The target is a bacterial DNA alkylation repair enzyme, or possibly one domain of it: MREWAERDDLWLRRSAIISQLRHRERTNTQLLEDVIVPNLGDREFFVRKAIGWALRQYARTNPAWVRDVVTRHTDSMSGLSRREALKHL

The starting binder is an antibody Fv, with each chain numbered sequentially: VH: QVQLVQSGAEVKKPGSSVKVSCKASGGTFRNLIISWVRQAPGQGLEWMGGILIVRGYTNYAQKFQGRVTITADESTSTAYMELSSLRSEDTAVYYCARRDTEDTSLALRVWGKGTTVTVSS VL: QSVLTQPPSVSAAPGQKVTISCSGSSSNIGRVDVSWYQQLPGTAPKLLIYDNNKRPSGIPDRFSGSKSGTSATLGITGLQTGDEADYYCGTEDVLKPLYIVFGGGTKLTVL

A model of the two together, with the target as the first chain:
């Protein structure tokens, strides 16, 4: 997944970002952040939405971690990704 | 203020094609995702496909893959849905509906009034 | 793989409360937000609930939504004869970009 997060193909990057949507407590947060960070500057709608969605889903399990990630990456995270991540918090 | 205006009713023969238009007003057309949803008489809503305007990216329901083409013209703020090889079971009302890419909601906030397509033998 | 399942019909008297269920799976409702649409006879669908439980401007608070696990519920209190309509739940597909899945619809009759 980390390798896919940096490929030229946006669909591979999207797949890496959302790879843990079902994981809940089993989420590897280091992996989640590692696949998101290289893509934070991406303007592609599907990538920006995927970042927000993955974080929104994990926020159901660990909202404090998600708030922290959004805060730490405020300058590089798109508005869509940030709003989506925090949508239910 | 925000509207989707669809083209008028069509009567078609089996084997022909129909192209329905959906003109958007209000907001920024490039920011839209336009979905096409049909409803046969007495039946439920059926998603046919959609287009992300800014990229021209389309995706289609498997049932319609190969028969449906969705396009957009930014100069006229109009999306189109063309359905080919029409059959009697394609008789339905065809809706366009939209959402904005900057909206976090997946909901179809604005719907056209529908275009009735009748396929008669 | 999963289809959103709604009861084909529900009914209740004016002034009563009704709920309409939308059953899905961990691959849809468990991972995405749910919308509800109202379709009055002879009209286009209209957004009624978005993001599981939020109302657009102009929708009265007697319409409510909730989601738990793999199921969503539309609640309507203070039923009026004008609420007679078809009601659809909808979600996006996780794997297929832009793809929207609708439930089969529920006909509400106000008796």
């Amino acid at each position: 997944m980390r390798e896919w997060a940096e490929r030229d193909d946006l669909w591979l990057r999207r797949s890496a970002i959302i790879s843990q949507l079902r994981h809940r407590e089993r989420t590897n947060t280091q992996l989640l952040e590692d696949v998101i960070v290289p893509n934070l500057g991406d303007r592609e709608f599907f990538v920006r939405k995927a970042i927000g969605w993955a974080l929104r889903q994990y926020a159901r399990t660990n909202p404090a971690w998600v708030r922290d990630v959004v805060t730490r990456h405020t300058d590089s995270m798109s508005g869509l990704s940030r709003r989506e991540a925090l949508k239910h918090l | 203020q925000v509207q989707l205006v669809q083209s008028g009713a069509e009567v078609k023969k089996p084997g022909s094609s129909v192209k329905v238009s959906c003109k958007a007003s209000g907001g920024t057309f490039r920011n839209l995702i336009i979905s096409w949803v049909r409803q046969a008489p007495g039946q439920g809503l059926e998603w046919m496909g959609g287009i992300l305007i800014v990229r021209g990216y389309t995706n289609y329901a498997q049932k319609f893959q190969g028969r449906v083409t969705i396009t957009a013209d930014e100069s006229t703020s109009t999306a189109y849905m063309e359905l080919s090889s029409l059959r009697s079971e394609d008789t339905a009302v065809y809706y366009c509906a939209r959402r904005d890419t900057e909206d976090t909601s997946l909901a179809l906030r604005v719907w056209g009034k529908g275009t009735t397509v009748t396929v008669s033998s | 793989q999963s289809v959103l399942t709604q009861p084909p019909s529900v009914s209740a008297a004016p002034g009563q409360k009704v709920t309409i269920s939308c059953s899905g799976s961990s691959s849809n409702i468990g991972r995405v937000d749910v919308s509800w649409y109202q379709q009055l006879p002879g009209t286009a669908p209209k957004l009624l609930i978005y993001d599981n439980n939020k109302r657009p401007s102009g929708i009265p608070d007697r319409f409510s939504g909730s989601k738990s696990g793999t199921s969503a519920t539309l609640g309507i209190t203070g039923l009026q004869t004008g609420d007679e309509a078809d009601y659809y739940c909808g979600t996006e597909d996780v794997l297929k970009p832009l793809y929207i899945v609708f439930g089969g619809g529920t006909k509400l009759t106000v008796l």

All structures here are modeled, and every effect on binding is a prediction drawn from them, not a measurement.

Introducing light-chain D33G lowers the binder's predicted affinity. In CDR-L1, D33 forms salt bridges with target R56 and K87 and a hydrogen bond with H88. Glycine makes no lasting contact, and those losses apparently outweigh any relief from removing a negative charge near target E84.

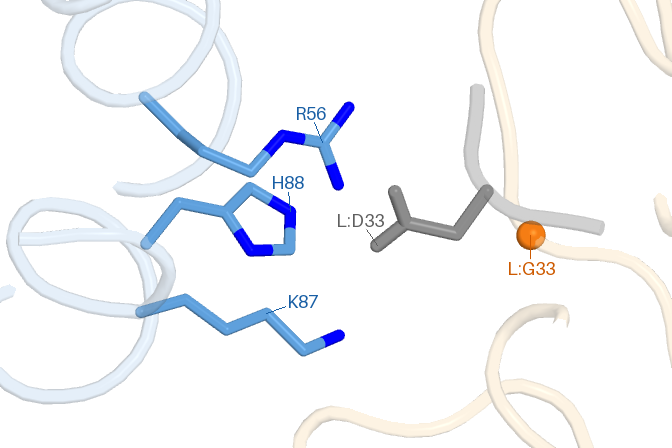
Light-chain D33G near target R56, K87 and H88, with the old side chain gray, the new one orange and target residues blue. These views use one predicted model apiece and draw its polar contacts as dashes; some don't hold up in repeat predictions, and the text doesn't count them.

The heavy-chain L106P variant is predicted to associate more readily than the starting binder, and it becomes the working design. This CDR-H3 position only grazes the target, at K49 before and K87 after, so proline may act through loop shape. Light-chain E92 gains a salt bridge with target K49, light-chain D33 loses its bridge with R56, and the backbone hydrogen bond to target R14 passes from light-chain V94 to L95.

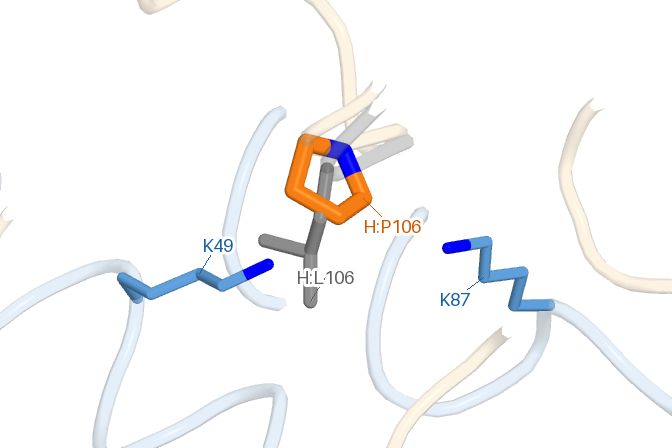
Heavy-chain L106P with target K49 and K87.

Given heavy-chain R55L/light-chain N52H, the variant is expected to fall far short of the working design. In CDR-H2, R55 lies against target E44 and forms a salt bridge with it, whereas leucine settles against F46. Light-chain position 52 only brushes target H88 either way. The lost charge pair is the likelier cause, though the substitutions are not tested separately.

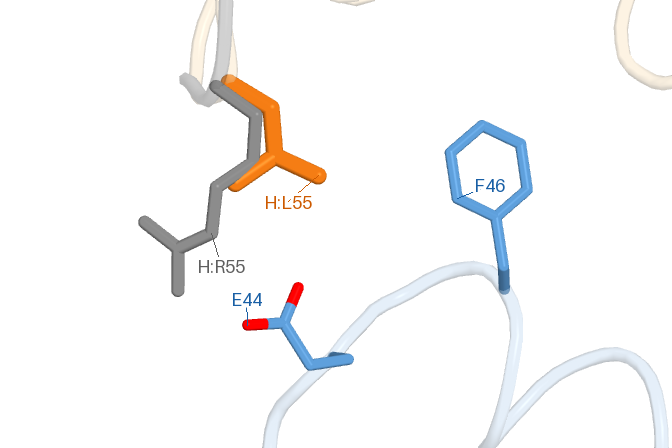
Heavy-chain R55L with target E44 and F46.

The binder bearing heavy-chain R55N/D103R is modeled as engaging the target much less tightly than the working design. Asparagine reaches target E44 with a hydrogen bond but offers no opposite charge. Position 103 stays marginal, near target L80, while heavy-chain E102 loses its salt bridge with R48 and heavy-chain T104 rearranges its contacts. Either the lost E44 pairing or the disturbance to CDR-H3 could be responsible.

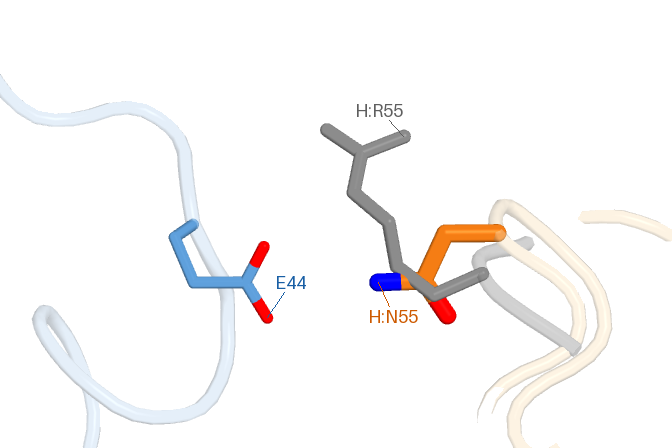
Heavy-chain R55N with target E44.

With light-chain R31F/V32H, the predicted hold on the target tightens, and both substitutions join the working design. R31 places a positive charge close to target R22. Phenylalanine removes that likely repulsion and rests against L21, R22 and Q57, keeping the backbone hydrogen bond to R56 but not to W53. H32 lies against target W53, where valine only skimmed R56. Together they seem to outweigh the loss of the light-chain E92 and L95 contacts gained earlier.

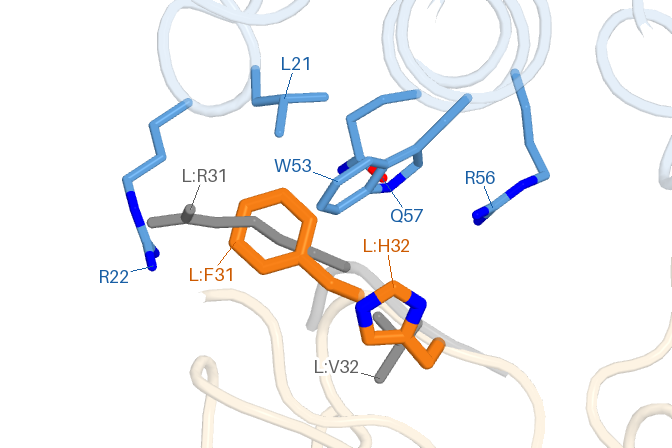
Light-chain R31F/V32H with target L21, R22, W53, R56 and Q57.

The next substitution is heavy-chain R99P, and the predicted result is a steep decline in binding. R99, in CDR-H3, sits near the like-charged target K49, and proline has no stable target contact. Further along the loop, T101 leaves target F45 and E102 loses its salt bridges with R48 and R83. Proline's constrained backbone plausibly distorts the loop.

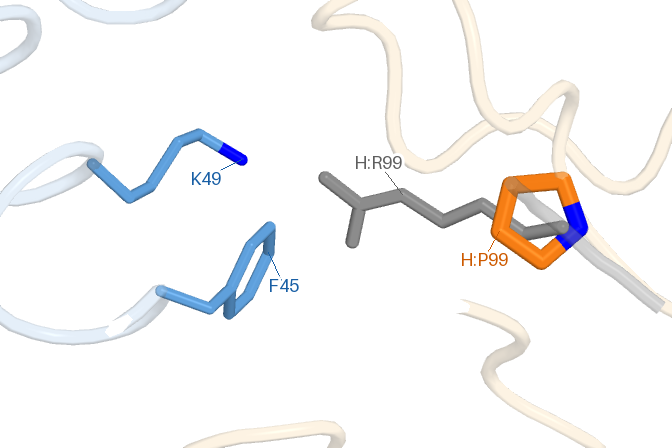
Heavy-chain R99P with target F45 and K49.

Introducing heavy-chain R99T raises predicted affinity, and the working design takes it on. Like proline, threonine removes the charge near target K49 without forming a lasting contact, but here the T101 and E102 interactions survive. Light-chain F31 also gains a backbone hydrogen bond to target W53. The comparison suggests that removing this charge helps provided the loop keeps its shape.

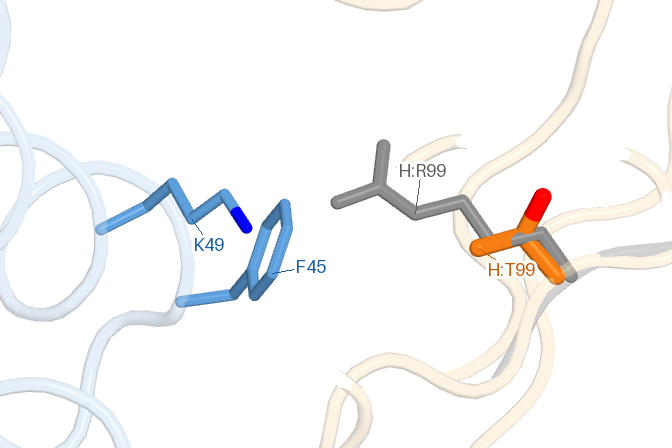
Heavy-chain R99T with target F45 and K49.

The light-chain H32M variant is predicted to associate about as readily as the working design, which keeps histidine. Both side chains lie against target W53, so a ring seems unnecessary here. Nearby, light-chain V94 gains contacts with target R14 and L21, while light-chain F31 loses its hydrogen bond to W53 and D33 comes close to the like-charged target E84.

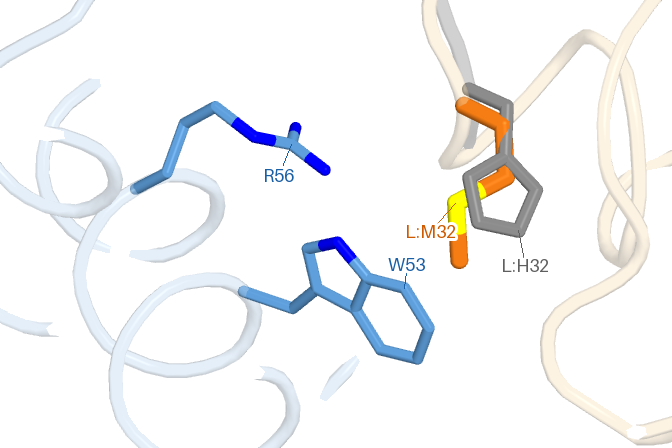
Light-chain H32M with target W53 and R56.

Given light-chain F31N, the variant is expected to bind less well than the working design. Asparagine retains the backbone hydrogen bonds to target W53 and R56 and adds a hydrogen bond to Q57, but gives up the ring's close fit against R22 and Q57. That surface contact appears to be worth more than the added polar bond.

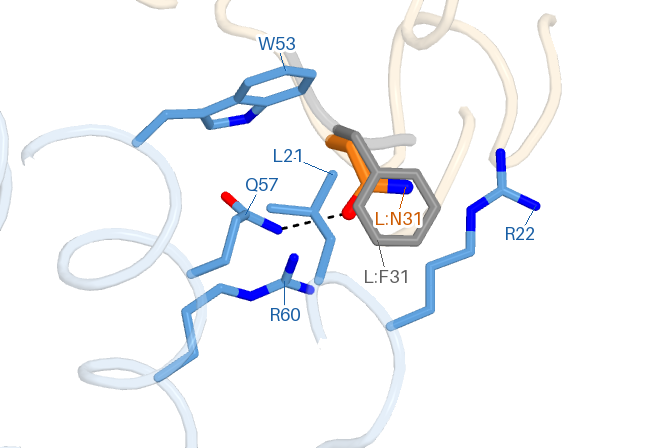
Light-chain F31N with target L21, R22, W53, Q57 and R60.

The binder bearing light-chain D33S is modeled as gripping the target far less tightly than the working design. The salt bridge with target K87 and hydrogen bond with H88 give way to a glancing touch on K87, and heavy-chain T104 also loses contacts with K49 and K87. Taken with the glycine result, this points to a need for the carboxylate.

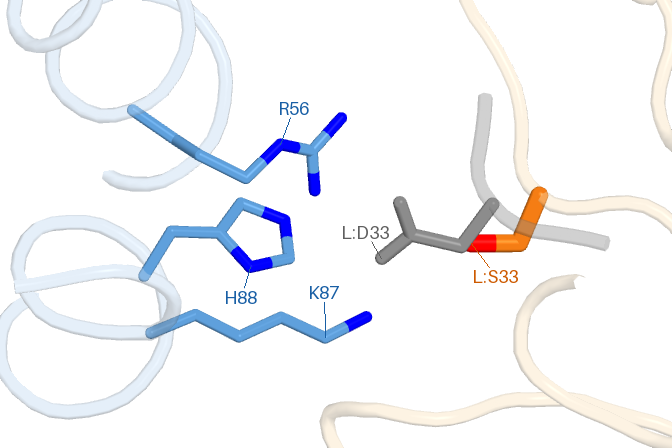
Light-chain D33S with target R56, K87 and H88.

With light-chain D51E/N52T in CDR-L2, the predicted hold loosens sharply. Glutamate still lies against target K87 but does not form aspartate's salt bridge, and threonine drops the faint contact with H88. Heavy-chain T104 loses its fit against K87 too. The longer acid may misplace its charge, although a contribution from N52T cannot be excluded.

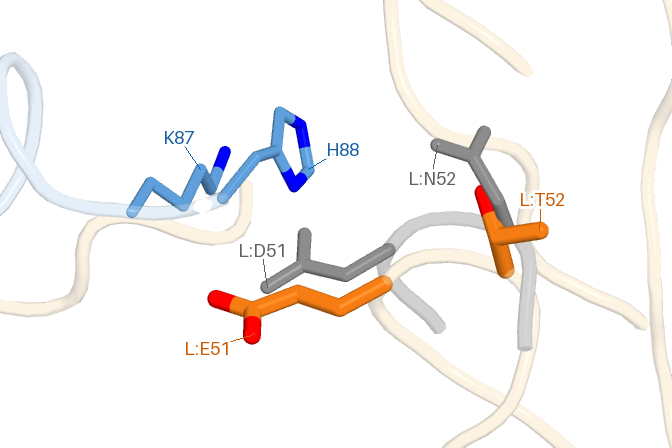
Light-chain D51E/N52T with target K87 and H88.

The next step makes heavy-chain L52F, and the predicted outcome is weaker binding. Either side chain in this CDR-H2 position nestles against target F45 and F46, but with phenylalanine, heavy-chain E102 loses its salt bridge with target R83. The larger ring may shift the binder without reaching any new partner.

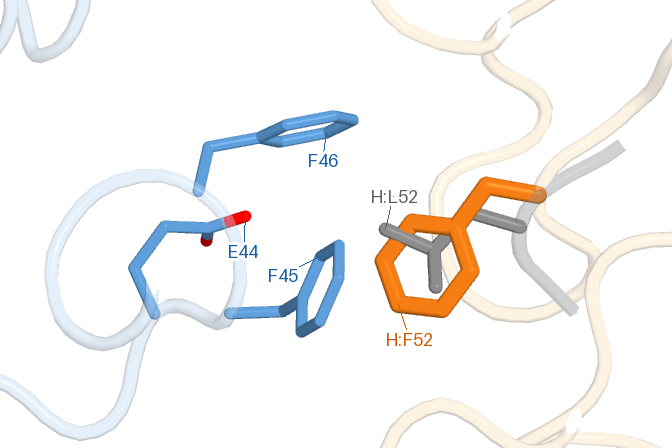
Heavy-chain L52F with target E44, F45 and F46.

Introducing heavy-chain T101Y/light-chain D51K greatly reduces predicted affinity. T101 had rested against target F45, and D51 had paired with K87. The variant cannot be placed reliably on the target, so its contacts are unknown. Crowding by tyrosine and repulsion between lysines are both plausible, and this step cannot distinguish them.

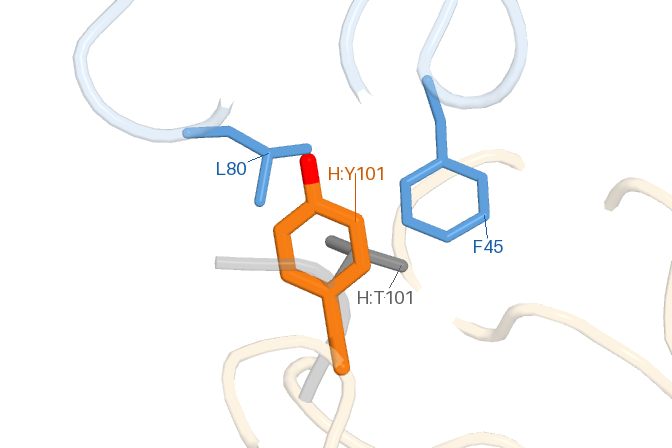
Heavy-chain T101Y with target F45 and L80.

The light-chain F31W variant is predicted to associate far less readily than the working design. Tryptophan still covers target R22 and Q57, adds L21 and keeps the backbone hydrogen bond to R56, losing the one to W53. These modest differences do not explain so large a drop, though the bigger ring may fit awkwardly.

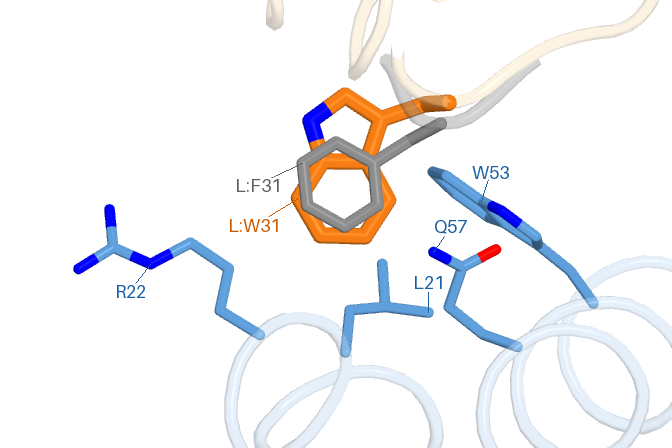
Light-chain F31W with target L21, R22, W53 and Q57.

Given heavy-chain P106L/light-chain H32F, the variant is expected to trail the working design. The restored leucine lacks proline's slight contact with target K87, while phenylalanine lies against W53 as histidine does. Heavy-chain T104 loses its hydrogen bond to target K49, and light-chain F31 loses contacts with R22 and W53. Undoing the earlier proline gain could account for the decline, so the effect of H32F remains open.

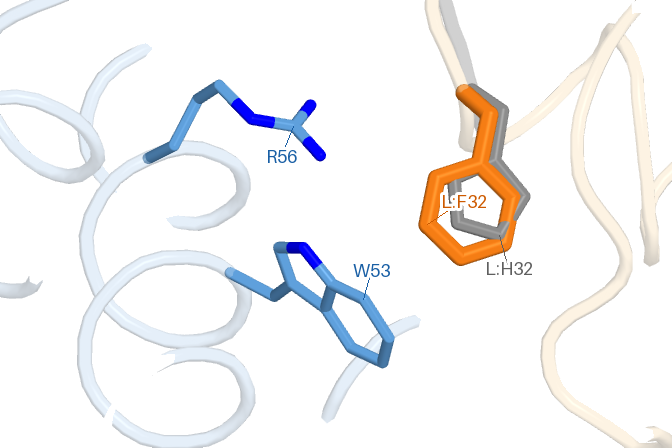
Light-chain H32F with target W53 and R56.

The binder bearing heavy-chain T104P is modeled as engaging the target about as tightly as the working design, which keeps threonine. Proline preserves the backbone hydrogen bonds to target K49 and K87 and the fit against R83 and E84, though it no longer leans on K87. The threonine hydroxyl therefore seems dispensable.

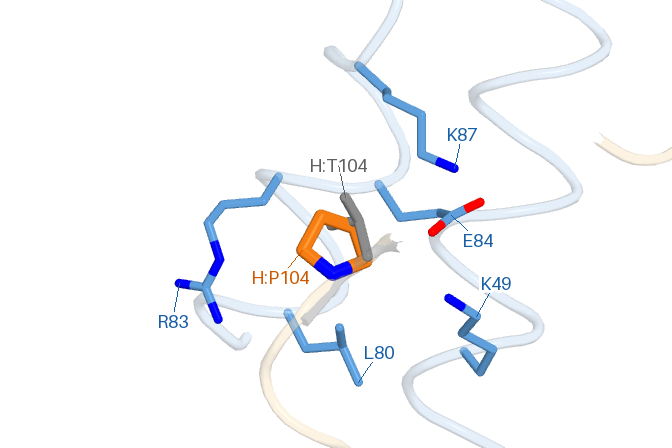
Heavy-chain T104P with target K49, L80, R83, E84 and K87.

The best design overall carries heavy-chain R99T/L106P and light-chain R31F/V32H, and is predicted to bind far better than the starting Fv: VH: QVQLVQSGAEVKKPGSSVKVSCKASGGTFRNLIISWVRQAPGQGLEWMGGILIVRGYTNYAQKFQGRVTITADESTSTAYMELSSLRSEDTAVYYCARTDTEDTSPALRVWGKGTTVTVSS VL: QSVLTQPPSVSAAPGQKVTISCSGSSSNIGFHDVSWYQQLPGTAPKLLIYDNNKRPSGIPDRFSGSKSGTSATLGITGLQTGDEADYYCGTEDVLKPLYIVFGGGTKLTVL

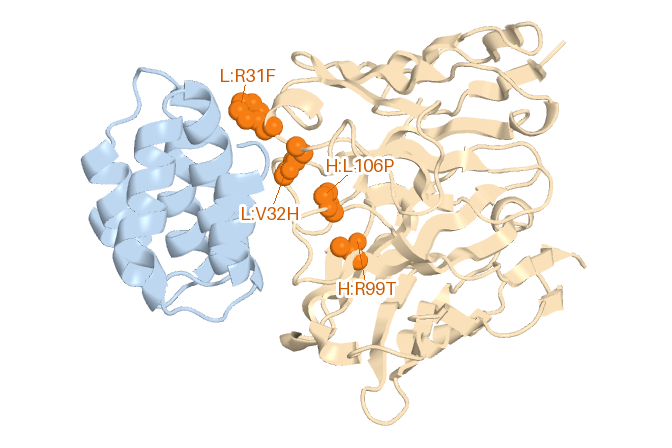
The whole final complex, with the target pale blue, the binder pale orange and side chains that differ from the start shown as orange spheres.

The predictions favor a binder that covers this target's aromatic residues and matches its charges. Heavy-chain I33, L52, Y57 and T101, with light-chain P97 and L98, cover target W11, F45 and F46, and leucine is preferred to phenylalanine at heavy-chain 52. Target W53 accepts histidine or methionine at light-chain 32, while the surface at R22 and Q57 suits phenylalanine at light-chain 31.

The charge pairs to keep are light-chain D33 and D51 with target K87, heavy-chain E102 with R48 and R83, and heavy-chain R55 with E44, although the evidence for D51 and R55 comes from paired substitutions and E102 is never varied. In CDR-H3, the models favor threonine at 99, proline at 106, and threonine or proline at 104, whose backbone bonds to target K49 and K87. They disfavor positive charge near target R22 or K49, proline at heavy-chain 99, asparagine or tryptophan at light-chain 31, and loss of the acid at light-chain 33.